Mutating a minibinder against a thioredoxin domain-containing protein

The target is a thioredoxin domain-containing protein from Nitrospirota.

Target sequence: MTAMGMARIPPGTSAASFDLPSLDGGRMGSKDFAGKVVLLNFWATWCGPCKDEMPSLGRLREQLDPNVFAVVTMTTDVQADGIRRFLAQLRVTLPVLFDEQQDVSRAFMVRGLPTTFLIAADGTVLARAVGPREWDSAAAVALMQQALGQK

Starting binder: DYEDESEEEKEAVYELALRAGRIIQKQPATPEAKREVRRLLRELSKYPLFKMMPDLLRRAEEFLRQ

Computed backbone of the complex, before any changes:
């Protein structure tokens, strides 16, 4: 268990690949994040704790170099306009991918929301958190920087 | 405030909530689906953390009224 309360994942566990529609139009997938450390967050509009943590995810994303670090969110919701209004009200800018059929959430064995995965630059899953966190805390930033020190 | 819910208890709430959310978002409101949503709400109501999910409760109640 890390300082953020994330469960460590056994070494060598590879992240499932994905290719999904994006809120901003078009598609985004694993290839767009190749070589970056990725914080991957699963959420839904009905999930209060998911929404409570989203501003901190946005602030974390802004604090780290986008050439080496990304925050990506996935939701089963399909109401793009509602999601845009929600993010605007929170003043949050984050990639949102639509996992409408839940294929990616199942491949990551997501069983509850929010669930967040820390994925190393080589595509291995380093850690998982179930439940909300303060992602822009000093502990969270230090954890991301430790992951950035890995290949 | 030193008395936090265990990780196991938090995970149970998040899991029950996802199960309910999946039914409400994707399934028709059949009698079987409604029975399962009622069961999940009864289980969720045992946990104080469920109070952080008023949107789920509202949507579940709407589903049950269909």
């Amino acid at each position: 268990m890390t300082a953020m309360g994330m469960a460590r994942i056994p070494p060598g566990t590879s992240a499932a690949s994905f290719d999904l529609p994006s809120l901003d139009g078009g598609r985004m997938g694993s290839k767009d994040f190749a070589g970056k450390v990725v914080l991957l967050n699963f959420w839904a509009t009905w999930c209060g704790p998911c929404k409570d943590e989203m501003p901190s995810l946005g602030r974390l994303r802004e604090q780290l170099d986008p050439n080496v670090f990304a925050v990506v969110t996935m939701t089963t919701d399909v109401q793009a306009d509602g999601i845009r209004r929600f993010l605007a009200q929170l003043r949050v800018t984050l990639p949102v991918l639509f996992d409408e059929q839940q294929d990616v959430s199942r491949a990551f064995m997501v069983r509850g929301l929010p669930t967040t995965f820390l994925i190393a630059a080589d595509g291995t899953v380093l850690a998982r958190a179930v439940g909300p966190r303060e992602w822009d805390s000093a502990a969270a930033v230090a954890l991301m920087q430790q992951a950035l020190g890995q290949k | 405030d030193y008395e936090d819910e265990s990780e196991e208890e938090k995970e149970a709430v998040y899991e029950l909530a996802l199960r309910a959310g999946r039914i409400i978002q994707k399934q028709p409101a059949t009698p079987e689906a409604k029975r399962e949503v009622r069961r999940l709400l009864r289980e969720l109501s045992k946990y104080p953390l469920f109070k952080m999910m008023p949107d789920l409760l509202r949507r579940a109640e709407e589903f049950l009224r269909q």

All structures and binding outcomes here are computed predictions, with no measurements behind them.

The first trial is L18V. With this mutation present, the binder's hold on the target is predicted to loosen greatly. In the starting design, L18 on helix 1 nestles against target W46, V110, R111, G112 and L113. The variant has no reliable bound model, but the shorter, beta-branched valine probably cannot reach across this patch.

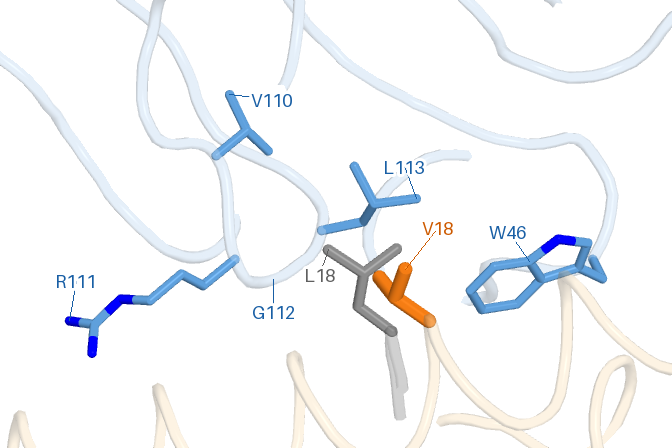
L18V near target W46 and V110 to L113, with the old side chain gray, the new one orange and target residues blue. In every panel, a dashed line is a polar contact in that particular model; only those that persist from model to model count as bonds in the text.

Assessed next, L18M is predicted to underperform the running best, which is still the starting design. Its placement on the target is also uncertain. Methionine is hydrophobic and long enough, so leucine's compact shape may matter as well as its reach.

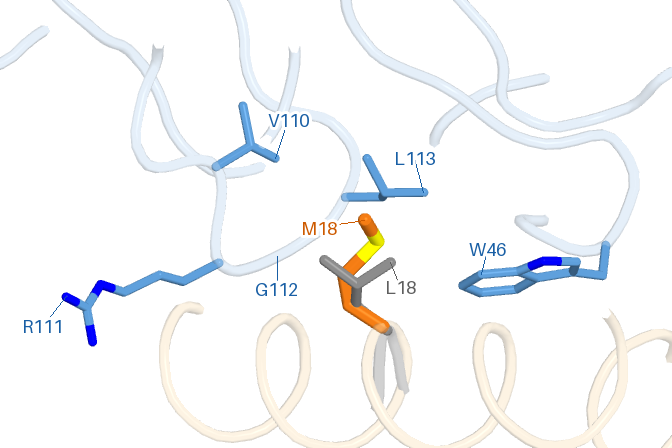
L18M laid onto the earlier pose, beside target W46 and V110 to L113.

As for Y14A, the binder is modelled to bind far more loosely. Y14, also on helix 1, lies across target P49, G112, L113, V130, G131 and P132. A surface rich in glycine and proline suits a broad ring, and alanine's methyl group presumably leaves it uncovered. No dependable pose emerges.

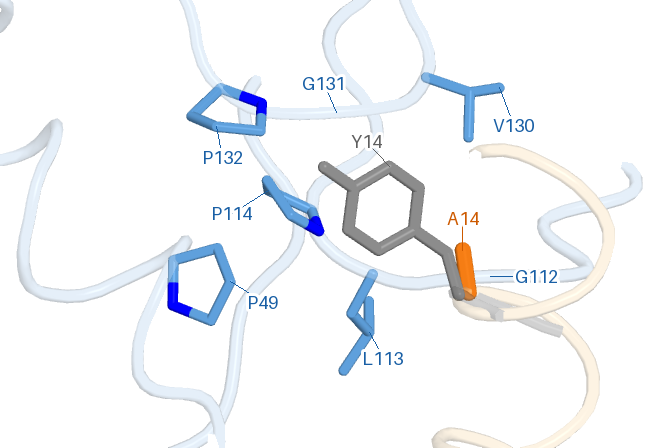
Y14A laid onto the earlier pose, with target P49, G112 to P114 and V130 to P132.

E15Q/R59H renders the binder much less potent in predicted binding. E15 on helix 1 rests against target R111, while R59 on helix 4 hydrogen-bonds to target T45 and leans on target W46. Both contacts may suffer, but the variant cannot be placed with confidence, and neither mutation can be blamed alone.

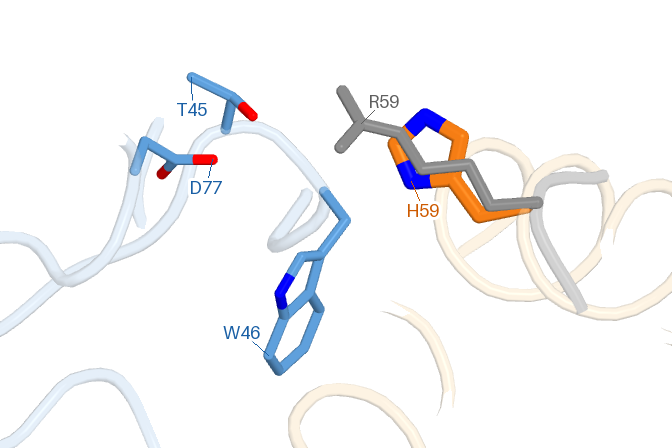
R59H laid onto the earlier pose, near target T45, W46 and D77.

The E3D/G21A variant is predicted to be the stronger binder and becomes the running best. G21 on helix 1 only grazes target W46, whereas alanine packs against the ring and generally stabilizes helices. Loop position 3 has no lasting contact before or after. The pose shifts: binder Y2 meets target V130 and G131, binder E11 moves from target V130 to R111, and binder Y14 leaves target P49 and V130. The added methyl is a plausible cause, though its effect is not isolated.

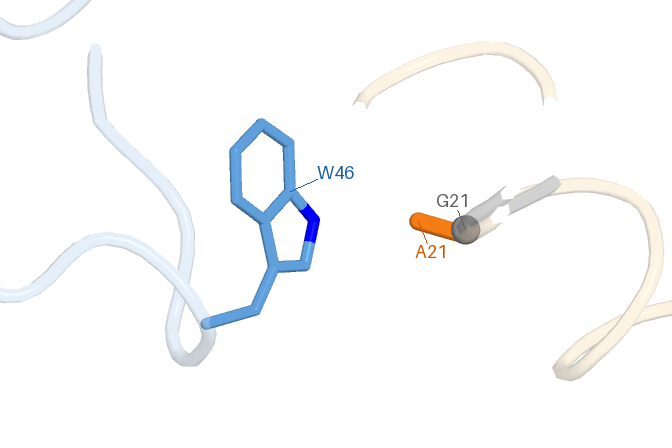
G21A beside target W46, with the old binder laid onto the new pose.

With L18I/Q25I in place, the binder's hold is expected to loosen sharply. In the shifted pose, binder L18 touches target Q102, and Q25 on helix 1 hydrogen-bonds to target D77. An isoleucine side chain cannot make that bond, and two beta-branched residues may strain the helix. There is no trustworthy model of the complex to tell these effects apart.

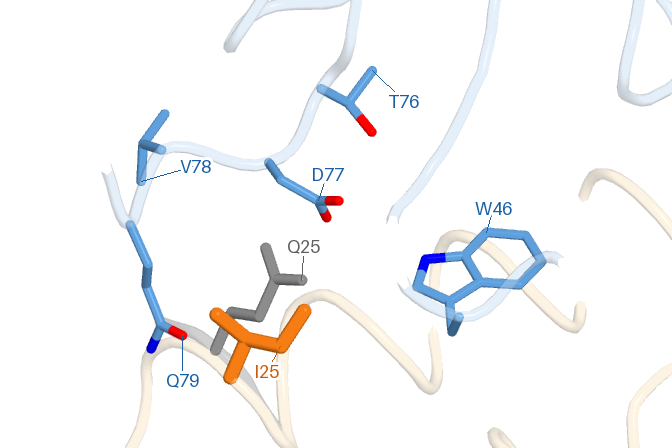
Q25I near target W46 and T76 to Q79.

On assessment, L18K falls short of the running best in predicted binding. Lysine keeps the contact with target Q102 and adds a hydrogen bond to it, while binder Y14 picks up target W46. These gains do not explain the decline, which may reflect the cost of partly burying a charge.

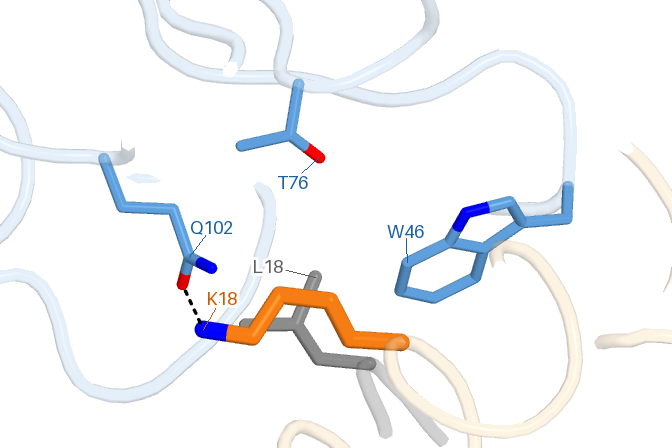
L18K with target W46, T76 and Q102.

In the case of E5Y, the binder is computed to bind far more tightly, and the mutation is carried forward. Neither residue at this loop position makes a stable contact with the target. Elsewhere, binder D3 gains a salt bridge to target R133 and binder R59 settles against target T45, while binder K26 loses its packing on target E100. The benefit seems indirect, perhaps from a better arranged or less acidic N-terminal loop.

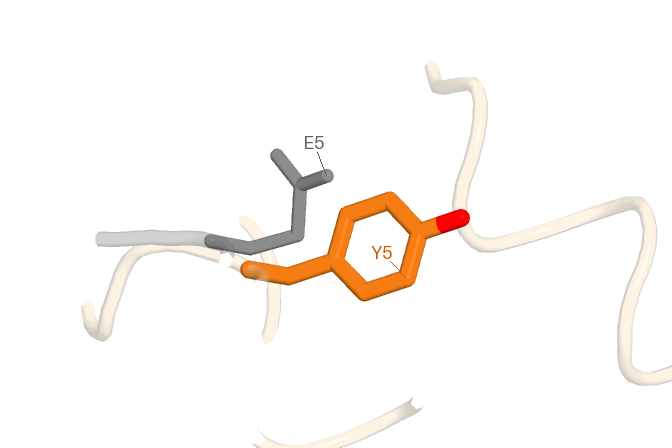
E5Y, with no target residue close enough to draw.

Y14V makes the binder less potent in modelled binding. The tyrosine now spans target V110, R111, G112 and L113, and valine reaches only the last two. Among other changes, binder L18 loses target Q102. As with alanine, a smaller side chain appears to cover too little of this loop.

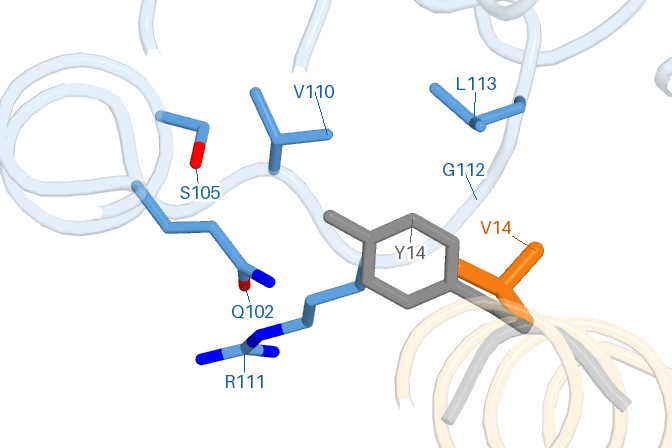
Y14V near target Q102, S105 and V110 to L113.

Built from the running best, E11I/L18F is predicted to be much the weaker binder. Isoleucine at position 11 on helix 1 still touches target R111 but gives up glutamate's salt bridge to it. Binder L18 here contacts target W46, T76 and Q102, and phenylalanine loses W46 from that set. Either loss could contribute.

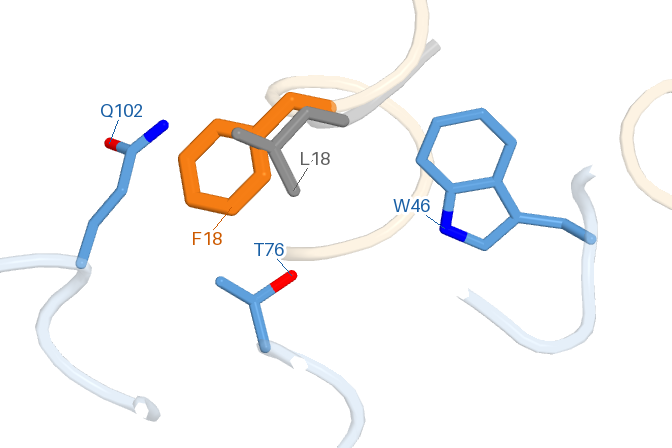
L18F with target W46, T76 and Q102.

Once K10E is present, the binder's predicted hold loosens greatly. Position 10 on helix 1 only brushes the target with either side chain. However, the salt bridge from binder D3 to target R133 disappears, binder Y2 loses target V130, and binder L18 loses target T76. Another negative charge near the acidic N-terminal loop may push that loop out of place.

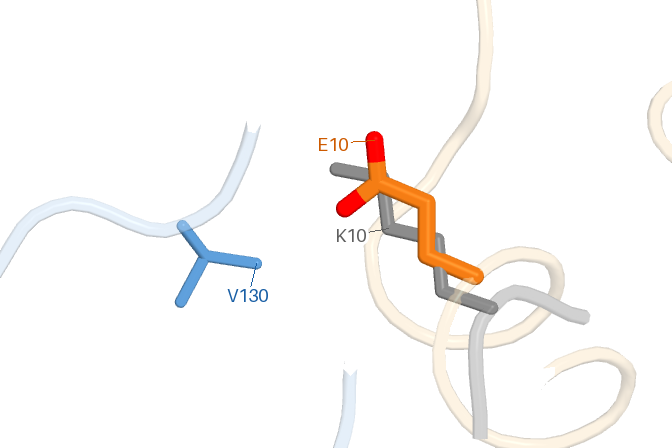
K10E beside target V130.

When E43L/R59Q is assessed, it is predicted to perform like the running best and is not kept. Position 43 on helix 2 has no regular contact with the target in either form. Glutamine at binder position 59 loses arginine's hydrogen bond and packing with target T45. This suggests the arginine is dispensable, unless E43L offsets its loss.

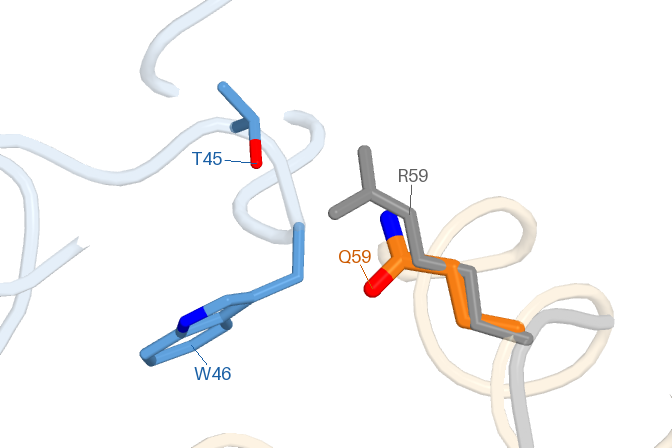
R59Q near target T45 and W46.

Turning to K10I, the binder is expected to bind about as well as the running best, which stays unchanged. Isoleucine merely skims target R111, G112 and V130. Since lysine can go without evident cost, the trouble with K10E probably comes from adding a negative charge.

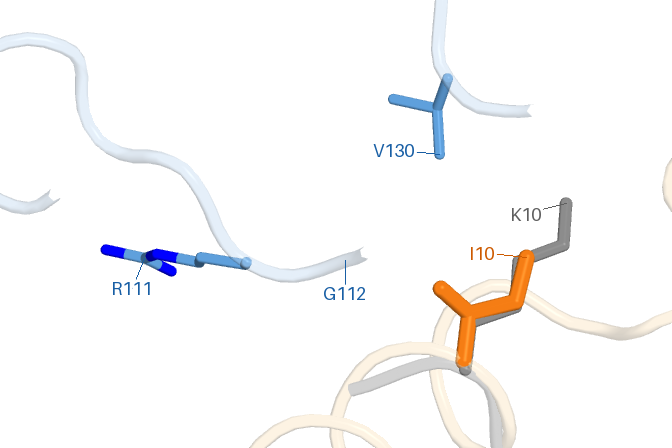
K10I near target R111, G112 and V130.

L18M/A21G leaves the binder less potent in computed binding. Methionine keeps leucine's contacts with target W46, T76 and Q102, but glycine at binder position 21 loses alanine's contact with target W46. That fits a useful role for the methyl group, although L18M alone is unfavorable in an earlier trial and may contribute here too.

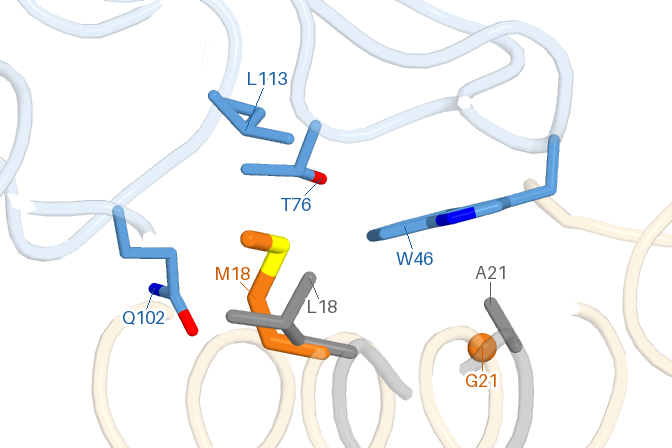
L18M/A21G with target W46, T76, Q102 and L113.

The Y2W/K26I variant is modelled as by far the weaker binder. Y2, in the binder's N-terminal loop, lies on target P49, L113, V130, G131 and P132 and hydrogen-bonds to the L113 backbone. Tryptophan loses that bond and the V130 contact, and binder D3 parts from target R133. On helix 1, K26I removes a salt bridge to target E100. Polar anchors thus go at both ends of the interface, and either loss could matter.

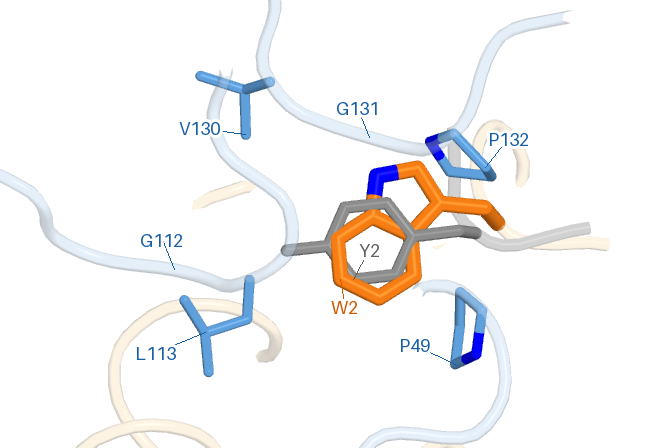
Y2W with target P49, G112, L113 and V130 to P132.

Provided L56G/R59Q is present, the binder's hold is predicted to tighten, and this helix 4 pair joins the running best. Binder L56 packs against target W46, which glycine hardly reaches, and binder Q59 this time retains the hydrogen bond to target T45. Binder M53 and K26 gain packing on target P49 and E100, respectively, while binder A21 leaves target W46 and binder M52 loses a backbone hydrogen bond to target G48. Removing bulk may let the binder reseat, but these mixed changes do not clearly explain the gain.

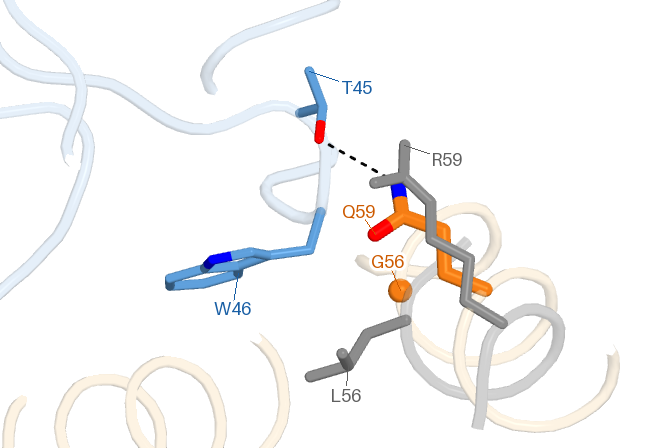
L56G/R59Q near target T45 and W46.

Assessed against this new running best, Y2F/A17Y is predicted to underperform by a wide margin. Phenylalanine lacks tyrosine's hydroxyl and loses the bond to the target L113 backbone, along with packing on target L113 and V130. The salt bridge from binder D3 goes too. Y17 on helix 1 touches target W46 as alanine does, but its bulk may be why binder M52 and M53 leave target P49.

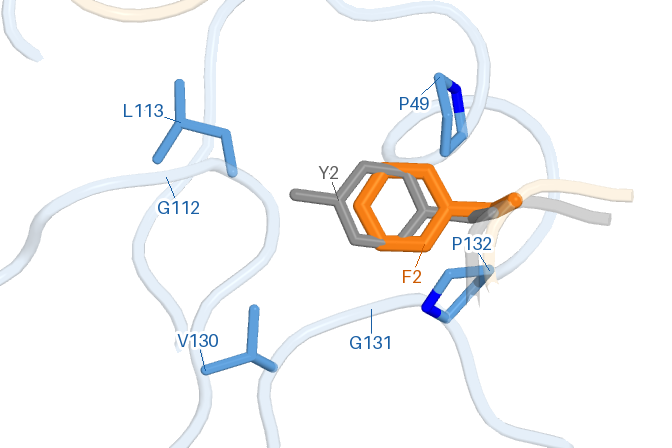
Y2F with target P49, G112, L113 and V130 to P132.

As for Y2R/K26H, the binder is computed to bind far more loosely. Arginine holds none of tyrosine's contacts, and binder D3 again loses target R133. Histidine stays against target V78 and E100 but, being mostly neutral, lacks lysine's salt bridge. Both mutations plausibly play a part.

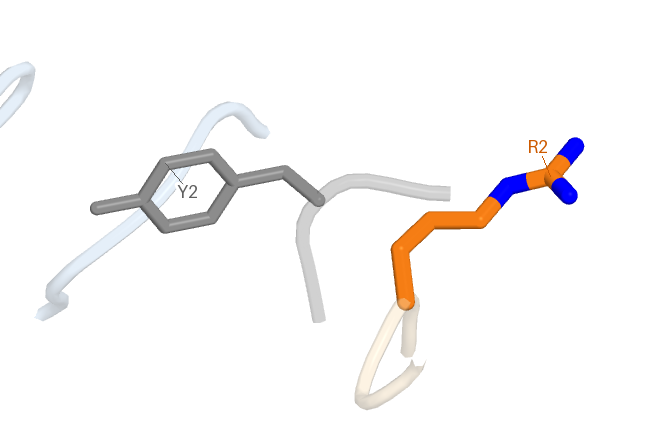
Y2R, with the old binder laid onto the new pose and no target residue close enough to draw.

Y14E/D55E renders the binder far less potent in predicted binding, with no reliable pose. Y14E puts a charge where a ring covers target V110 to L113, while D55E lengthens the helix 4 side chain that pairs with target K51. The other mutations at position 14 point to the lost ring, though D55E is not tested alone.

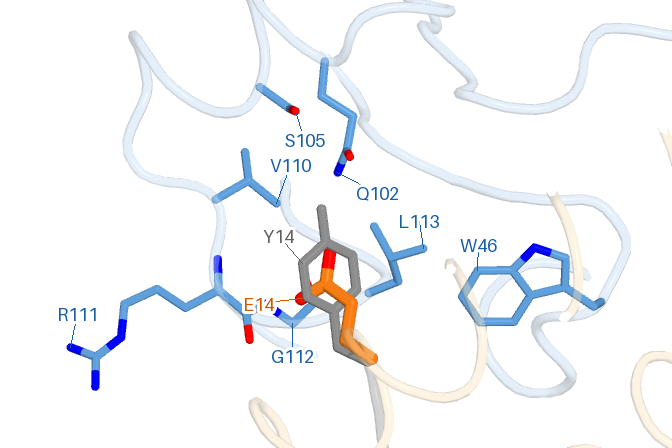
Y14E near target W46, Q102, S105 and V110 to L113.

The best design overall carries E3D/E5Y/G21A/L56G/R59Q. It is predicted to bind far better than the starting design, and its interface is modelled with confidence.

Final binder: DYDDYSEEEKEAVYELALRAARIIQKQPATPEAKREVRRLLRELSKYPLFKMMPDGLRQAEEFLRQ

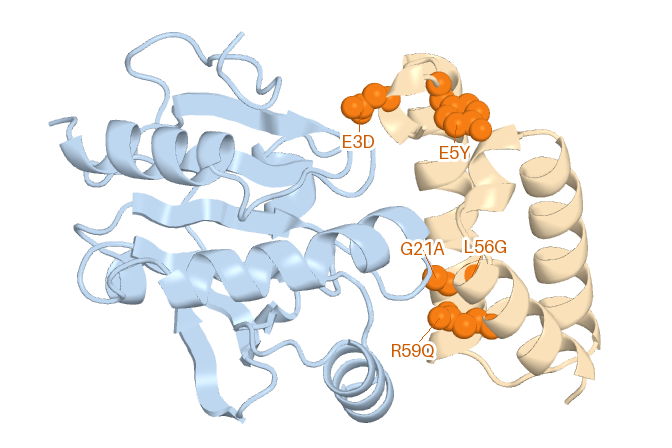
The final complex, with the target pale blue, the binder pale orange and side chains that differ from the start as orange spheres.

The predictions favor a binder that lays two tyrosines on the target's loops. Binder Y14 covers target V110 to L113, and binder Y2 covers target P49 and V130 to P132 while bonding to the L113 backbone, although Y2 is only ever changed alongside another residue. Leucine is preferred at binder position 18, against target T76. Around target W46 and P49, the favored binder has small residues at 17, 21 and 56 and methionines at 52 and 53. Tyrosine at binder position 5 helps without a steady contact of its own.

Around this core, the predictions favor matched polar partners: binder D3 with target R133, binder K26 with target E100, and binder D55 with target K51. Hydrogen bonds run from binder R22 to target E100 and Q102, from binder Q25 to target D77 through Q79, and from binder Q59 to target T45. The models argue against shrinking Y14, replacing L18 or placing glutamate at binder position 10 and, less directly, against replacing Y2 or giving up salt bridges for hydrophobic contact.